User: The target is an ACB domain-containing protein: MANTGCQVTARAAICRFARFSVSRFLINLYTMSLDERFNKAAENVKNLKSKPSDEDLLELYGLFKQATVGDVNTSAPGLLDLKGKAKWNAWNGRKGLSQDQAKEQYIAKADSLVSSLGLA

The starting antibody Fv, each chain numbered sequentially: VH: DVQLVESGGGLVQPGGSRKLSCAASGFIFSNYNMHWVRQAPEMGLEWVAYITSRGGLSYYGDTVKGRFTISRDNPKNTLFLQMTSLRSEDTAMYYCARDLEAGGSLVISLDYWGQGTSVTVSS VL: NIMLTQSPSSLAVSAGERVTMSCKSTQSYNPIDRLFVNLAWYQQKPGQSPKLLIYWKSNRASGVPDRFTGSGSGTDFTLTINSVQPEDLAVYYCHQDYSLLTFGGGTKLEIK

In silico complex, binder last:
């Protein structure tokens, strides 16, 4: 056994329990489901330190709609919607991705933005 | 320096018409979406209208829809508000305002405002 | 349609005091559309046109002093002035761009 930091008395017992608890904890973190990772990424995006570019915001929107709804299922909005056409185009641009593929791409994009902009 | 100068206000009777102008300088006018915002005496701010940088799309507040028309003349650096079927409730200071980000935006904020022109609708 | 309720409607403080004012949306934003909600704050001094202070919930506009801080999330937003100066006498308006462009009713700040 690696006796690093363990003593014969209470420390030895703590090391065994801590090692056991840490191993179970690491296994749980390693096996986070796609949905759990997607939901975490969506929460992180809400807490970015600064405003992403318009292009990045639209990419996140399109991937989120594709991930949660699937292919675009509405007609392009008319001329009276301030932001609707840009949002619809971003969603329509992801048509054909499976919902799981969209979740994976959303996670990758969110992680990239966390890396470049930081979390608040 | 960015400048926006409104003109064309004044006294008008109910049911009448009036065209406001806003002269823009100090920036590339054709790159920016533009707005009209009004403020009735002793009241808060009310968004009136919005036009895209190229003039292709226009949007209106519910209280003015069907009665007001926003337009722009990009070669002359001028924004307009044509008002018709005026009511006493349209009495306000009318401000011209510039959208914060050039080239269209998902984030709408008004970073420069004119001094306003007053319109009074009274019999 | 989203309405913004500002509180208090007015307040008076001494110079150097910390001031906090509230802006609340009457309805929840669609969760995904929160990415596109721009909550902004405007300052209007007596006899002047409005001036942009804060956009995107917490970003200071160019030339705005550090004492102005925007914060909040969901439906609840706050403007804070950490050490009020005499020149901060104004009405403060919040603004959102989610469905229609909507201003709050304003908070009047007076300096004792």
């Amino acid at each position: 056994m690696a006796n690093t930091g363990c003593q014969v008395t209470a420390r030895a017992a703590i090391c065994r329990f801590a090692r056991f608890s840490v191993s179970r904890f690491l296994i749980n973190l390693y096996t986070m489901s796609l949905d759990e990772r997607f939901n975490k990424a969506a929460e992180n995006v809400k807490n970015l330190k600064s405003k992403p570019s318009d292009e990045d915001l639209l990419e996140l929107y399109g991937l989120f709609k594709q991930a949660t709804v699937g292919d675009v299922n509405t007609s392009a909005p008319g001329l009276l919607d301030l932001k609707g056409k840009a949002k619809w185009n971003a969603w329509n641009g992801r048509k054909g991705l499976s919902q799981d593929q969209a979740k994976e791409q959303y996670i990758a994009k969110a992680d990239s933005l966390v890396s470049s902009l930081g979390l608040a | 320096d960015v400048q926006l100068v409104e003109s064309g206000g004044g006294l008008v009777q109910p049911g009448g018409s009036r065209k406001l102008s806003c002269a823009a300088s100090g920036f590339i006018f054709s790159n920016y979406n533009m707005h009209w915002v009004r403020q009735a005496p002793e009241m808060g701010l009310e968004w009136v209208a919005y036009i895209t940088s190229r003039g292709g799309l226009s949007y209106y507040g519910d209280t003015v829809k069907g009665r007001f028309t926003i337009s722009r003349d990009n070669p002359k650096n001028t924004l307009f508000l044509q008002m018709t079927s005026l009511r006493s409730e349209d009495t306000a200071m009318y401000y011209c305002a510039r959208d914060l980000e050039a080239g269209g935006s998902l984030v709408i904020s008004l970073d420069y405002w004119g001094q306003g022109t007053s319109v009074t609708v009274s019999s | 349609n989203i309405m913004l309720t500002q509180s208090p409607s007015s307040l008076a403080v001494s110079a150097g005091e910390r001031v906090t004012m509230s802006c609340k949306s009457t309805q929840s934003y669609n969760p995904i559309d929160r990415l596109f909600v721009n909550l902004a704050w405007y300052q209007q001094k007596p006899g002047q046109s409005p001036k942009l202070l804060i956009y995107w919930k917490s970003n200071r506009a160019s030339g705005v002093p550090d004492r102005f801080t925007g914060s909040g999330s969901g439906t609840d937003f706050t403007l804070t002035i950490n050490s009020v100066q005499p020149e901060d006498l104004a009405v403060y308006y919040c603004h959102q761009d989610y469905s229609l462009l909507t201003f709050g009713g304003g908070t009047k700040l007076e300096i004792k």

Model: All structures and outcomes here come from prediction and may not reflect real binding.

User: Round one makes heavy Ser105Ile, light Pro31Glu and light Asn59Leu. Only Ser105 reaches the target, grazing Asp54. Is this worth synthesizing for tighter binding?

Model: Likely so; it is predicted to improve and becomes the incumbent. Ile105 meets target Leu82 and hydrogen-bonds to Asp54 through backbone, while Leu59 rests against target Ser50 and Lys51. Glu31 finds no partner, and light Phe36 loses its backbone bond to target Lys83. Added nonpolar contact probably helps.

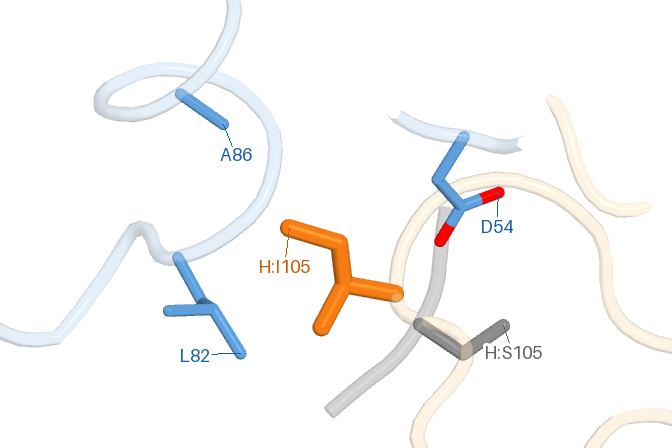
Heavy Ser105Ile near target Asp54, Leu82 and Ala86, with the old side chain gray, the new orange and target residues blue. These views use one predicted model apiece and draw its polar contacts as dashes; the discussion ignores those that don't recur across predictions.

User: Heavy Gly104 skims target Asp54, and light Ile32 lies against target Tyr61, Phe64 and Lys65. Do Gly104Lys and Ile32Gln weaken binding?

Model: No, predicted binding is similar, so the incumbent stays. Gln32 keeps those neighbors, and Lys104 touches Asp54 without a salt bridge.

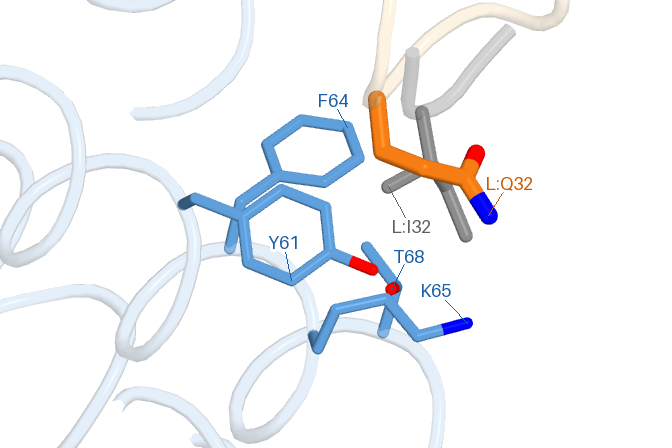
Light Ile32Gln near target Tyr61, Phe64 and Lys65.

User: Heavy Leu106 contacts target Asp54, Leu57, Leu58 and Lys83; light Phe36 contacts target Leu57, Tyr61 and Lys87. Should Leu106Glu with Phe36Leu help?

Model: No, expect a steep decline. No reliable complex emerges, but a carboxylate among leucines and beside Asp54 is plausibly costly.

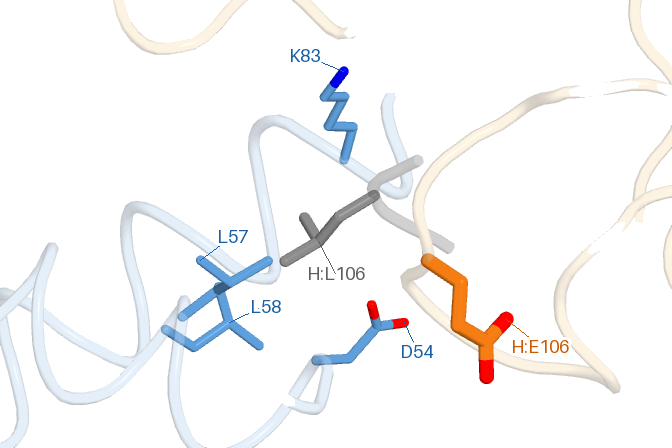
Heavy Leu106Glu laid onto the earlier pose, near target Asp54, Leu57 and Leu58.

User: Is heavy Leu57Ile with heavy Gly104Gln and light Phe36Tyr an improvement? Heavy Leu57 touches target Leu82; the others sit as before.

Model: No, a predicted step backward. The binding geometry is uncertain, so contacts cannot explain it.

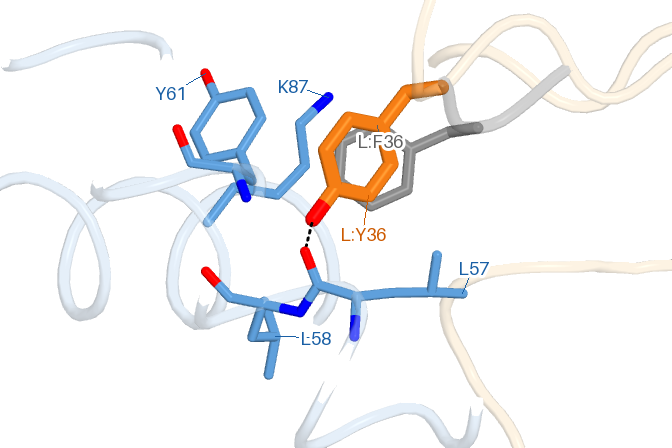
Light Phe36Tyr near target Leu57, Tyr61 and Lys87.

User: Light Asp33 forms a salt bridge with target Lys87, which light Phe36 also touches. Would Asp33Glu with Phe36Leu strengthen binding?

Model: No, modelled binding stays about the same. Glu33 keeps the bridge and hydrogen-bonds to target Tyr61, while Leu36 loses target Leu57. Leucine seems tolerable here, implicating Glu106 in round three.

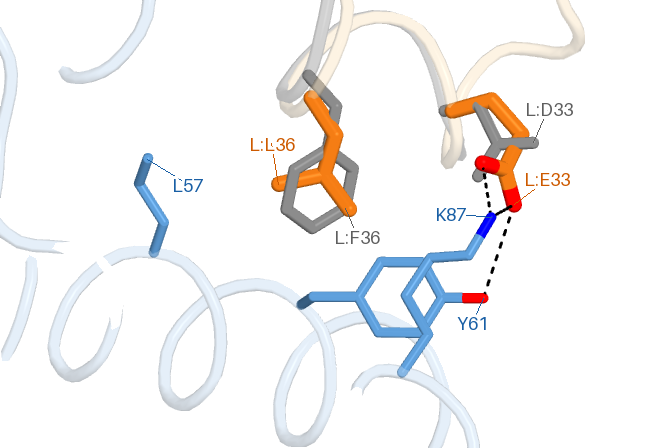
Light Phe36Leu and Asp33Glu near target Leu57, Tyr61 and Lys87.

User: Are heavy Leu57Ile and Val107Ser worth making together? The old residues lean on target Leu82 and Lys51, respectively.

Model: Likely yes; the predicted gain makes this the incumbent. Ile57 reaches target Leu80 as well as Leu82, while Ser107 only brushes Lys51. Broader coverage of that leucine-rich loop may explain it.

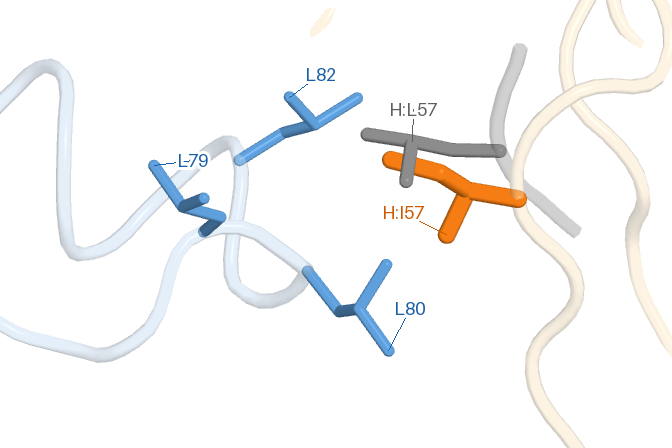
Heavy Leu57Ile near target Leu79, Leu80 and Leu82.

User: Light Asp33 pairs with target Lys87, and light Arg34 has no steady partner. Do Asp33Glu and Arg34Glu reduce binding?

Model: No, predicted binding improves, and both are kept. Glu33 retains Lys87, Glu34 forms a salt bridge with target Lys46, and light Phe36 gains target Lys83. Reversing a positive charge near a lysine is the likeliest benefit.

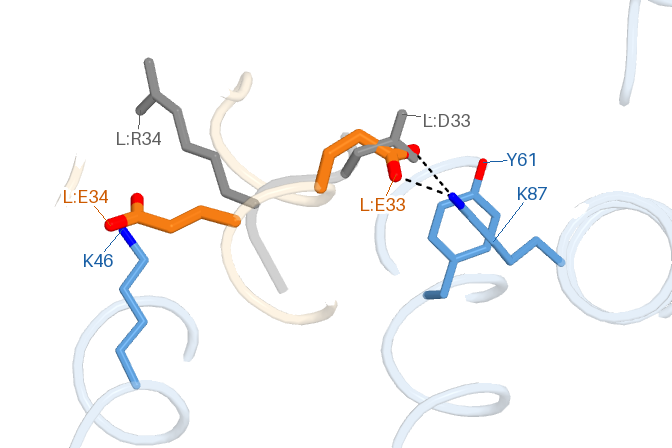
Light Asp33Glu and Arg34Glu near target Lys46, Tyr61 and Lys87.

User: Heavy Gly104 and light Asp97 just graze target Asp54 and Lys83, respectively. Should Gly104Ser with Asp97Ser help?

Model: No, expect no meaningful change. Ser104 hydrogen-bonds to Asp54 and Ser97 stays marginal. An exposed hydrogen bond may gain little over bonding to water.

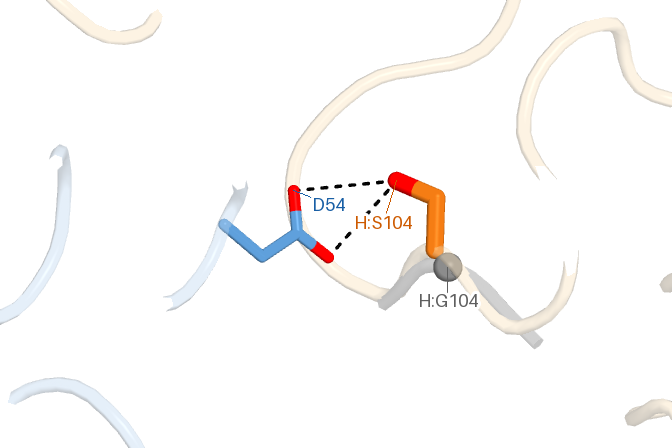
Heavy Gly104Ser beside target Asp54.

User: Does heavy Leu106Asn with light Ile32Leu beat the incumbent? Leu106 spans target Asp54, Leu57, Leu58 and Lys83; Ile32 meets target Tyr61 and Phe64.

Model: No, it is predicted to be far worse. Leu32 keeps its neighbors and adds target Lys65. Asn106 retains Asp54 and a backbone bond to Lys83 but leaves both leucines, so lost hydrophobic contact is the probable cause.

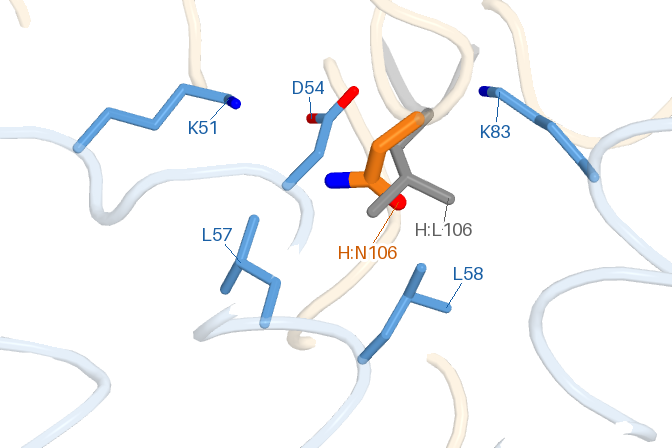
Heavy Leu106Asn near target Asp54, Leu57, Leu58 and Lys83.

User: Heavy Tyr59 hydrogen-bonds to target Leu80's backbone, light Phe36 touches target Leu57, Tyr61, Lys83 and Lys87, and light Asp97 skims Lys83. Would Tyr59Trp, Phe36Met and Asp97Gln tighten binding?

Model: No, it is expected to weaken. Trp59 trades the hydrogen bond for contact with target Leu82, Met36 loses Leu57 and Lys83, and Gln97 remains peripheral. Either loss could matter.

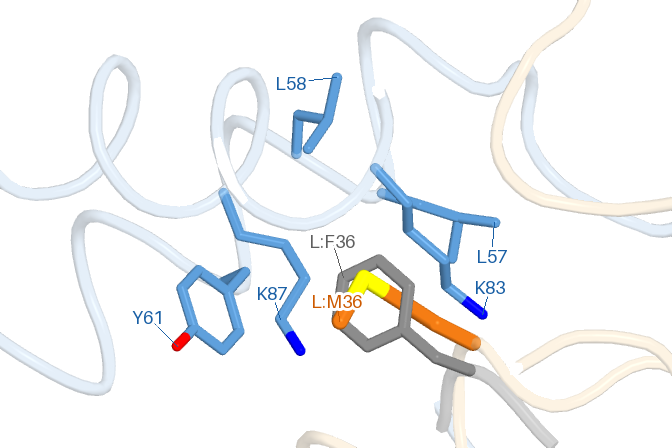
Light Phe36Met near target Leu57, Tyr61, Lys83 and Lys87.

User: With heavy Gly104 still near target Asp54 and light Phe36 in that same site, is Gly104Leu plus Phe36Trp worth synthesizing?

Model: No, predicted binding is much worse, with no dependable structure. Position 104 has accepted lysine, so I suspect the indole crowds its site, though Leu104 may contribute.

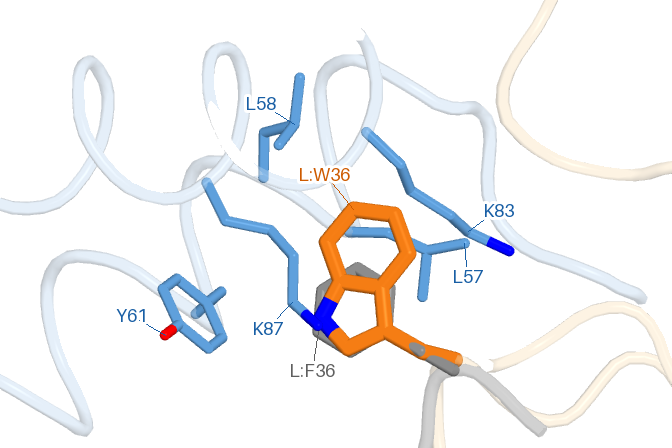
Light Phe36Trp near target Leu57, Tyr61, Lys83 and Lys87.

User: Neither heavy Gly55 nor light Tyr29 steadily touches the target. Do Gly55Glu and Tyr29Phe cost any binding?

Model: No, the pair is predicted to bind better and becomes the incumbent. Glu55 lies against target Leu82, while Phe29 makes no lasting contact. That added surface may help, but explains little by itself.

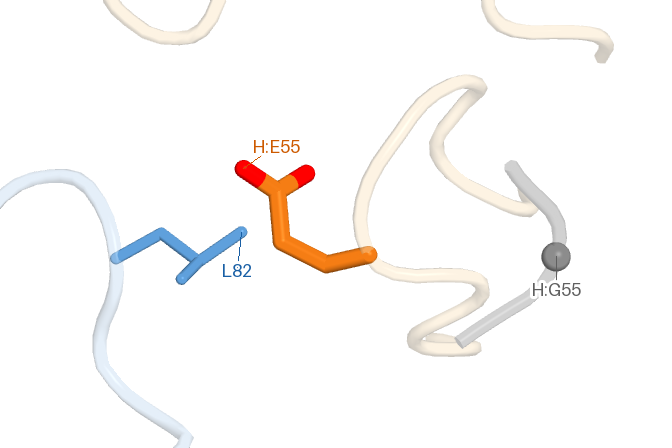
Heavy Gly55Glu beside target Leu82, with the old binder laid onto the new pose.

User: Heavy Leu106 still covers target Leu57 and Leu58, and light Trp56 rests on target Lys51 and Pro52. Should we expect improvement from Leu106Thr and Trp56Ile?

Model: No, expect a decline. Thr106 hydrogen-bonds to target Lys51 and Asp54 but loses Leu57, and Ile56 loses Pro52. Heavy Glu55 and Ile57 also leave target Leu82. The new polar bonds apparently cannot repay the lost packing.

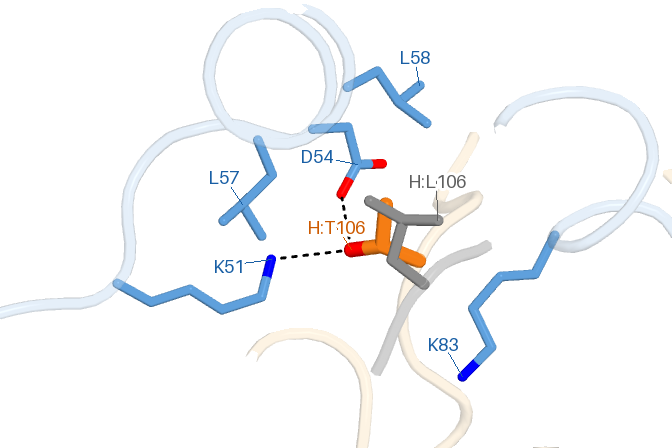
Heavy Leu106Thr near target Lys51, Asp54, Leu57 and Leu58.

User: Are light Glu33Trp and Trp56Gly an advance? Glu33 pairs with target Lys87, and Trp56 covers target Lys51 and Pro52.

Model: No, a large predicted setback. Trp33 swaps the salt bridge for contact with target Phe64, and Gly56 loses hold of the target. Removing both a charge pair and a broad ring probably explains it.

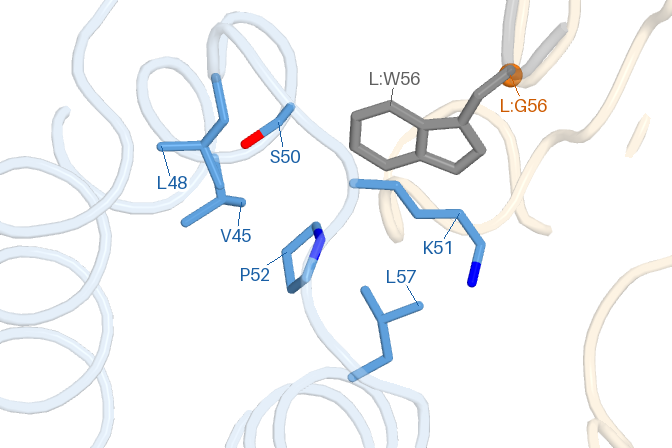
Light Trp56Gly near target Lys51, Pro52 and Leu57.

User: Would heavy Gly104Ser and Leu106Ile strengthen binding? Gly104 skims target Asp54; Leu106 contacts it along with target Leu57, Leu58 and Lys83.

Model: Yes, modelled binding strengthens, giving a new incumbent. Ser104 hydrogen-bonds to Asp54. Ile106 gives up Leu57 but keeps Asp54, Leu58 and the backbone bond to Lys83, and light Phe36 gains Leu58. The pair may add a polar bond while keeping the patch covered.

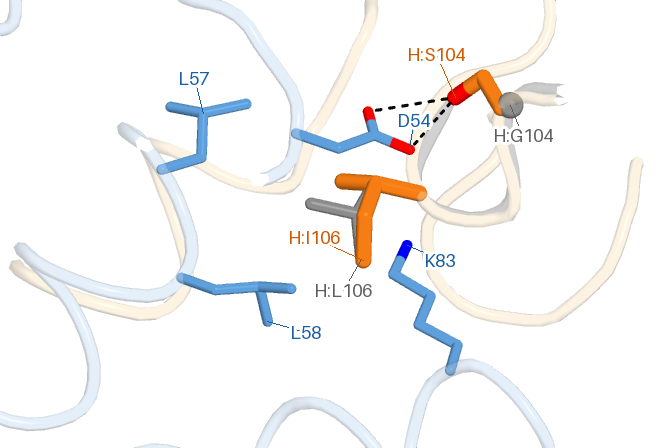
Heavy Leu106Ile and Gly104Ser near target Asp54, Leu57, Leu58 and Lys83.

User: Heavy Ile106 now holds those contacts, and heavy Asp111 has no steady ones. Is Ile106Leu with Asp111Ala worth making?

Model: Probably not; predicted binding looks unchanged. Leu106 regains target Leu57 but loses the backbone bond, light Phe36 leaves target Leu58, and Ala111 stays clear. The shifts may cancel.

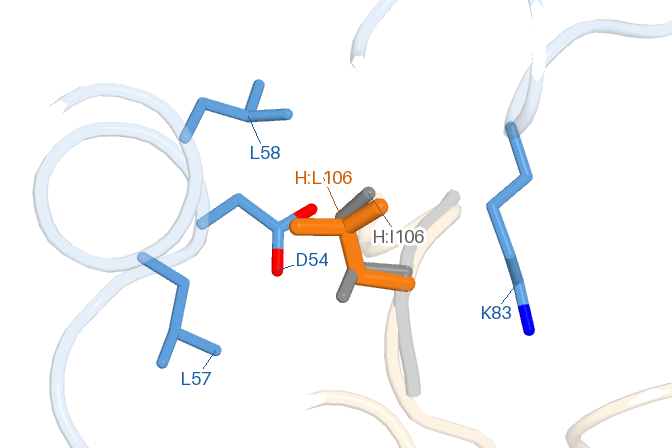
Heavy Ile106Leu near target Asp54, Leu57, Leu58 and Lys83.

User: Heavy Ile106 and light Asp97 both make backbone hydrogen bonds with target Lys83. Does Ile106Leu with Asp97Ser bind less well?

Model: No, just as well in the prediction. Leu106 keeps its bond and reaches target Leu57. Ser97 loses its bond, but light Tyr98 supplies one. Leucine and isoleucine seem interchangeable here, so Ile106 alone is unlikely to explain round fifteen.

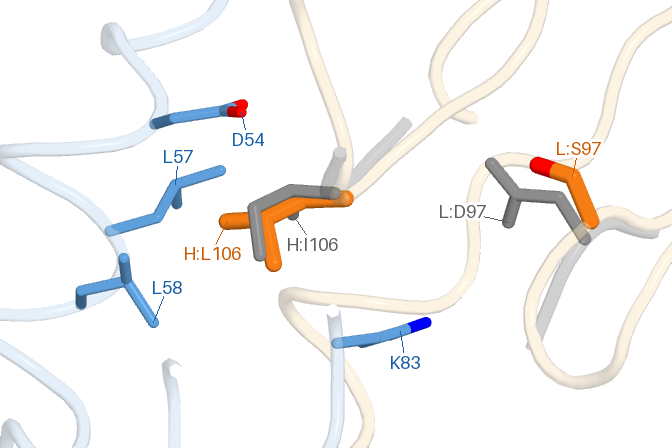
Heavy Ile106Leu and light Asp97Ser near target Asp54, Leu57, Leu58 and Lys83.

User: Which design is best overall?

Model: Round fifteen's, predicted to bind far better than the start: VH: DVQLVESGGGLVQPGGSRKLSCAASGFIFSNYNMHWVRQAPEMGLEWVAYITSREGISYYGDTVKGRFTISRDNPKNTLFLQMTSLRSEDTAMYYCARDLEAGSIISISLDYWGQGTSVTVSS VL: NIMLTQSPSSLAVSAGERVTMSCKSTQSFNEIEELFVNLAWYQQKPGQSPKLLIYWKSLRASGVPDRFTGSGSGTDFTLTINSVQPEDLAVYYCHQDYSLLTFGGGTKLEIK

It carries heavy Gly55Glu, Leu57Ile, Gly104Ser, Ser105Ile, Leu106Ile and Val107Ser, with light Tyr29Phe, Pro31Glu, Asp33Glu, Arg34Glu and Asn59Leu.

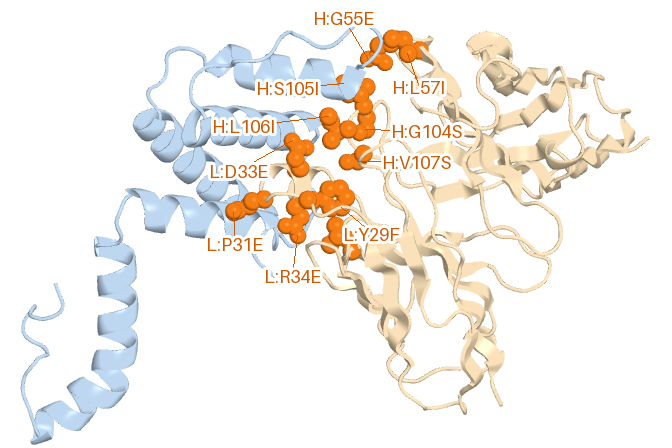
The final complex, target pale blue and binder pale orange, with side chains that differ from the start as orange spheres.

User: What does this target want from a binder?

Model: The predictions favor a hydrophobic center with acidic edges, though replacements come in groups, so individual credit is inferred. Target Leu57, Leu58 and Tyr61 suit leucine or isoleucine at heavy 106 and phenylalanine, or possibly leucine, at light 36. Target Leu80 and Leu82 suit heavy Ile57, Tyr59 and Ile105, while target Lys51 and Pro52 suit light Trp56, with light Leu59 alongside.

At the edges, light Glu31 and Glu34 pair with target Lys46, light Glu33 with Lys87, and heavy Glu101 with Lys51. Heavy Ser104 offers a hydroxyl to target Asp54.

The predictions argue against polar or charged residues at heavy 106, larger rings at light 36, shrinking light Trp56 and giving up the salt bridge to target Lys87.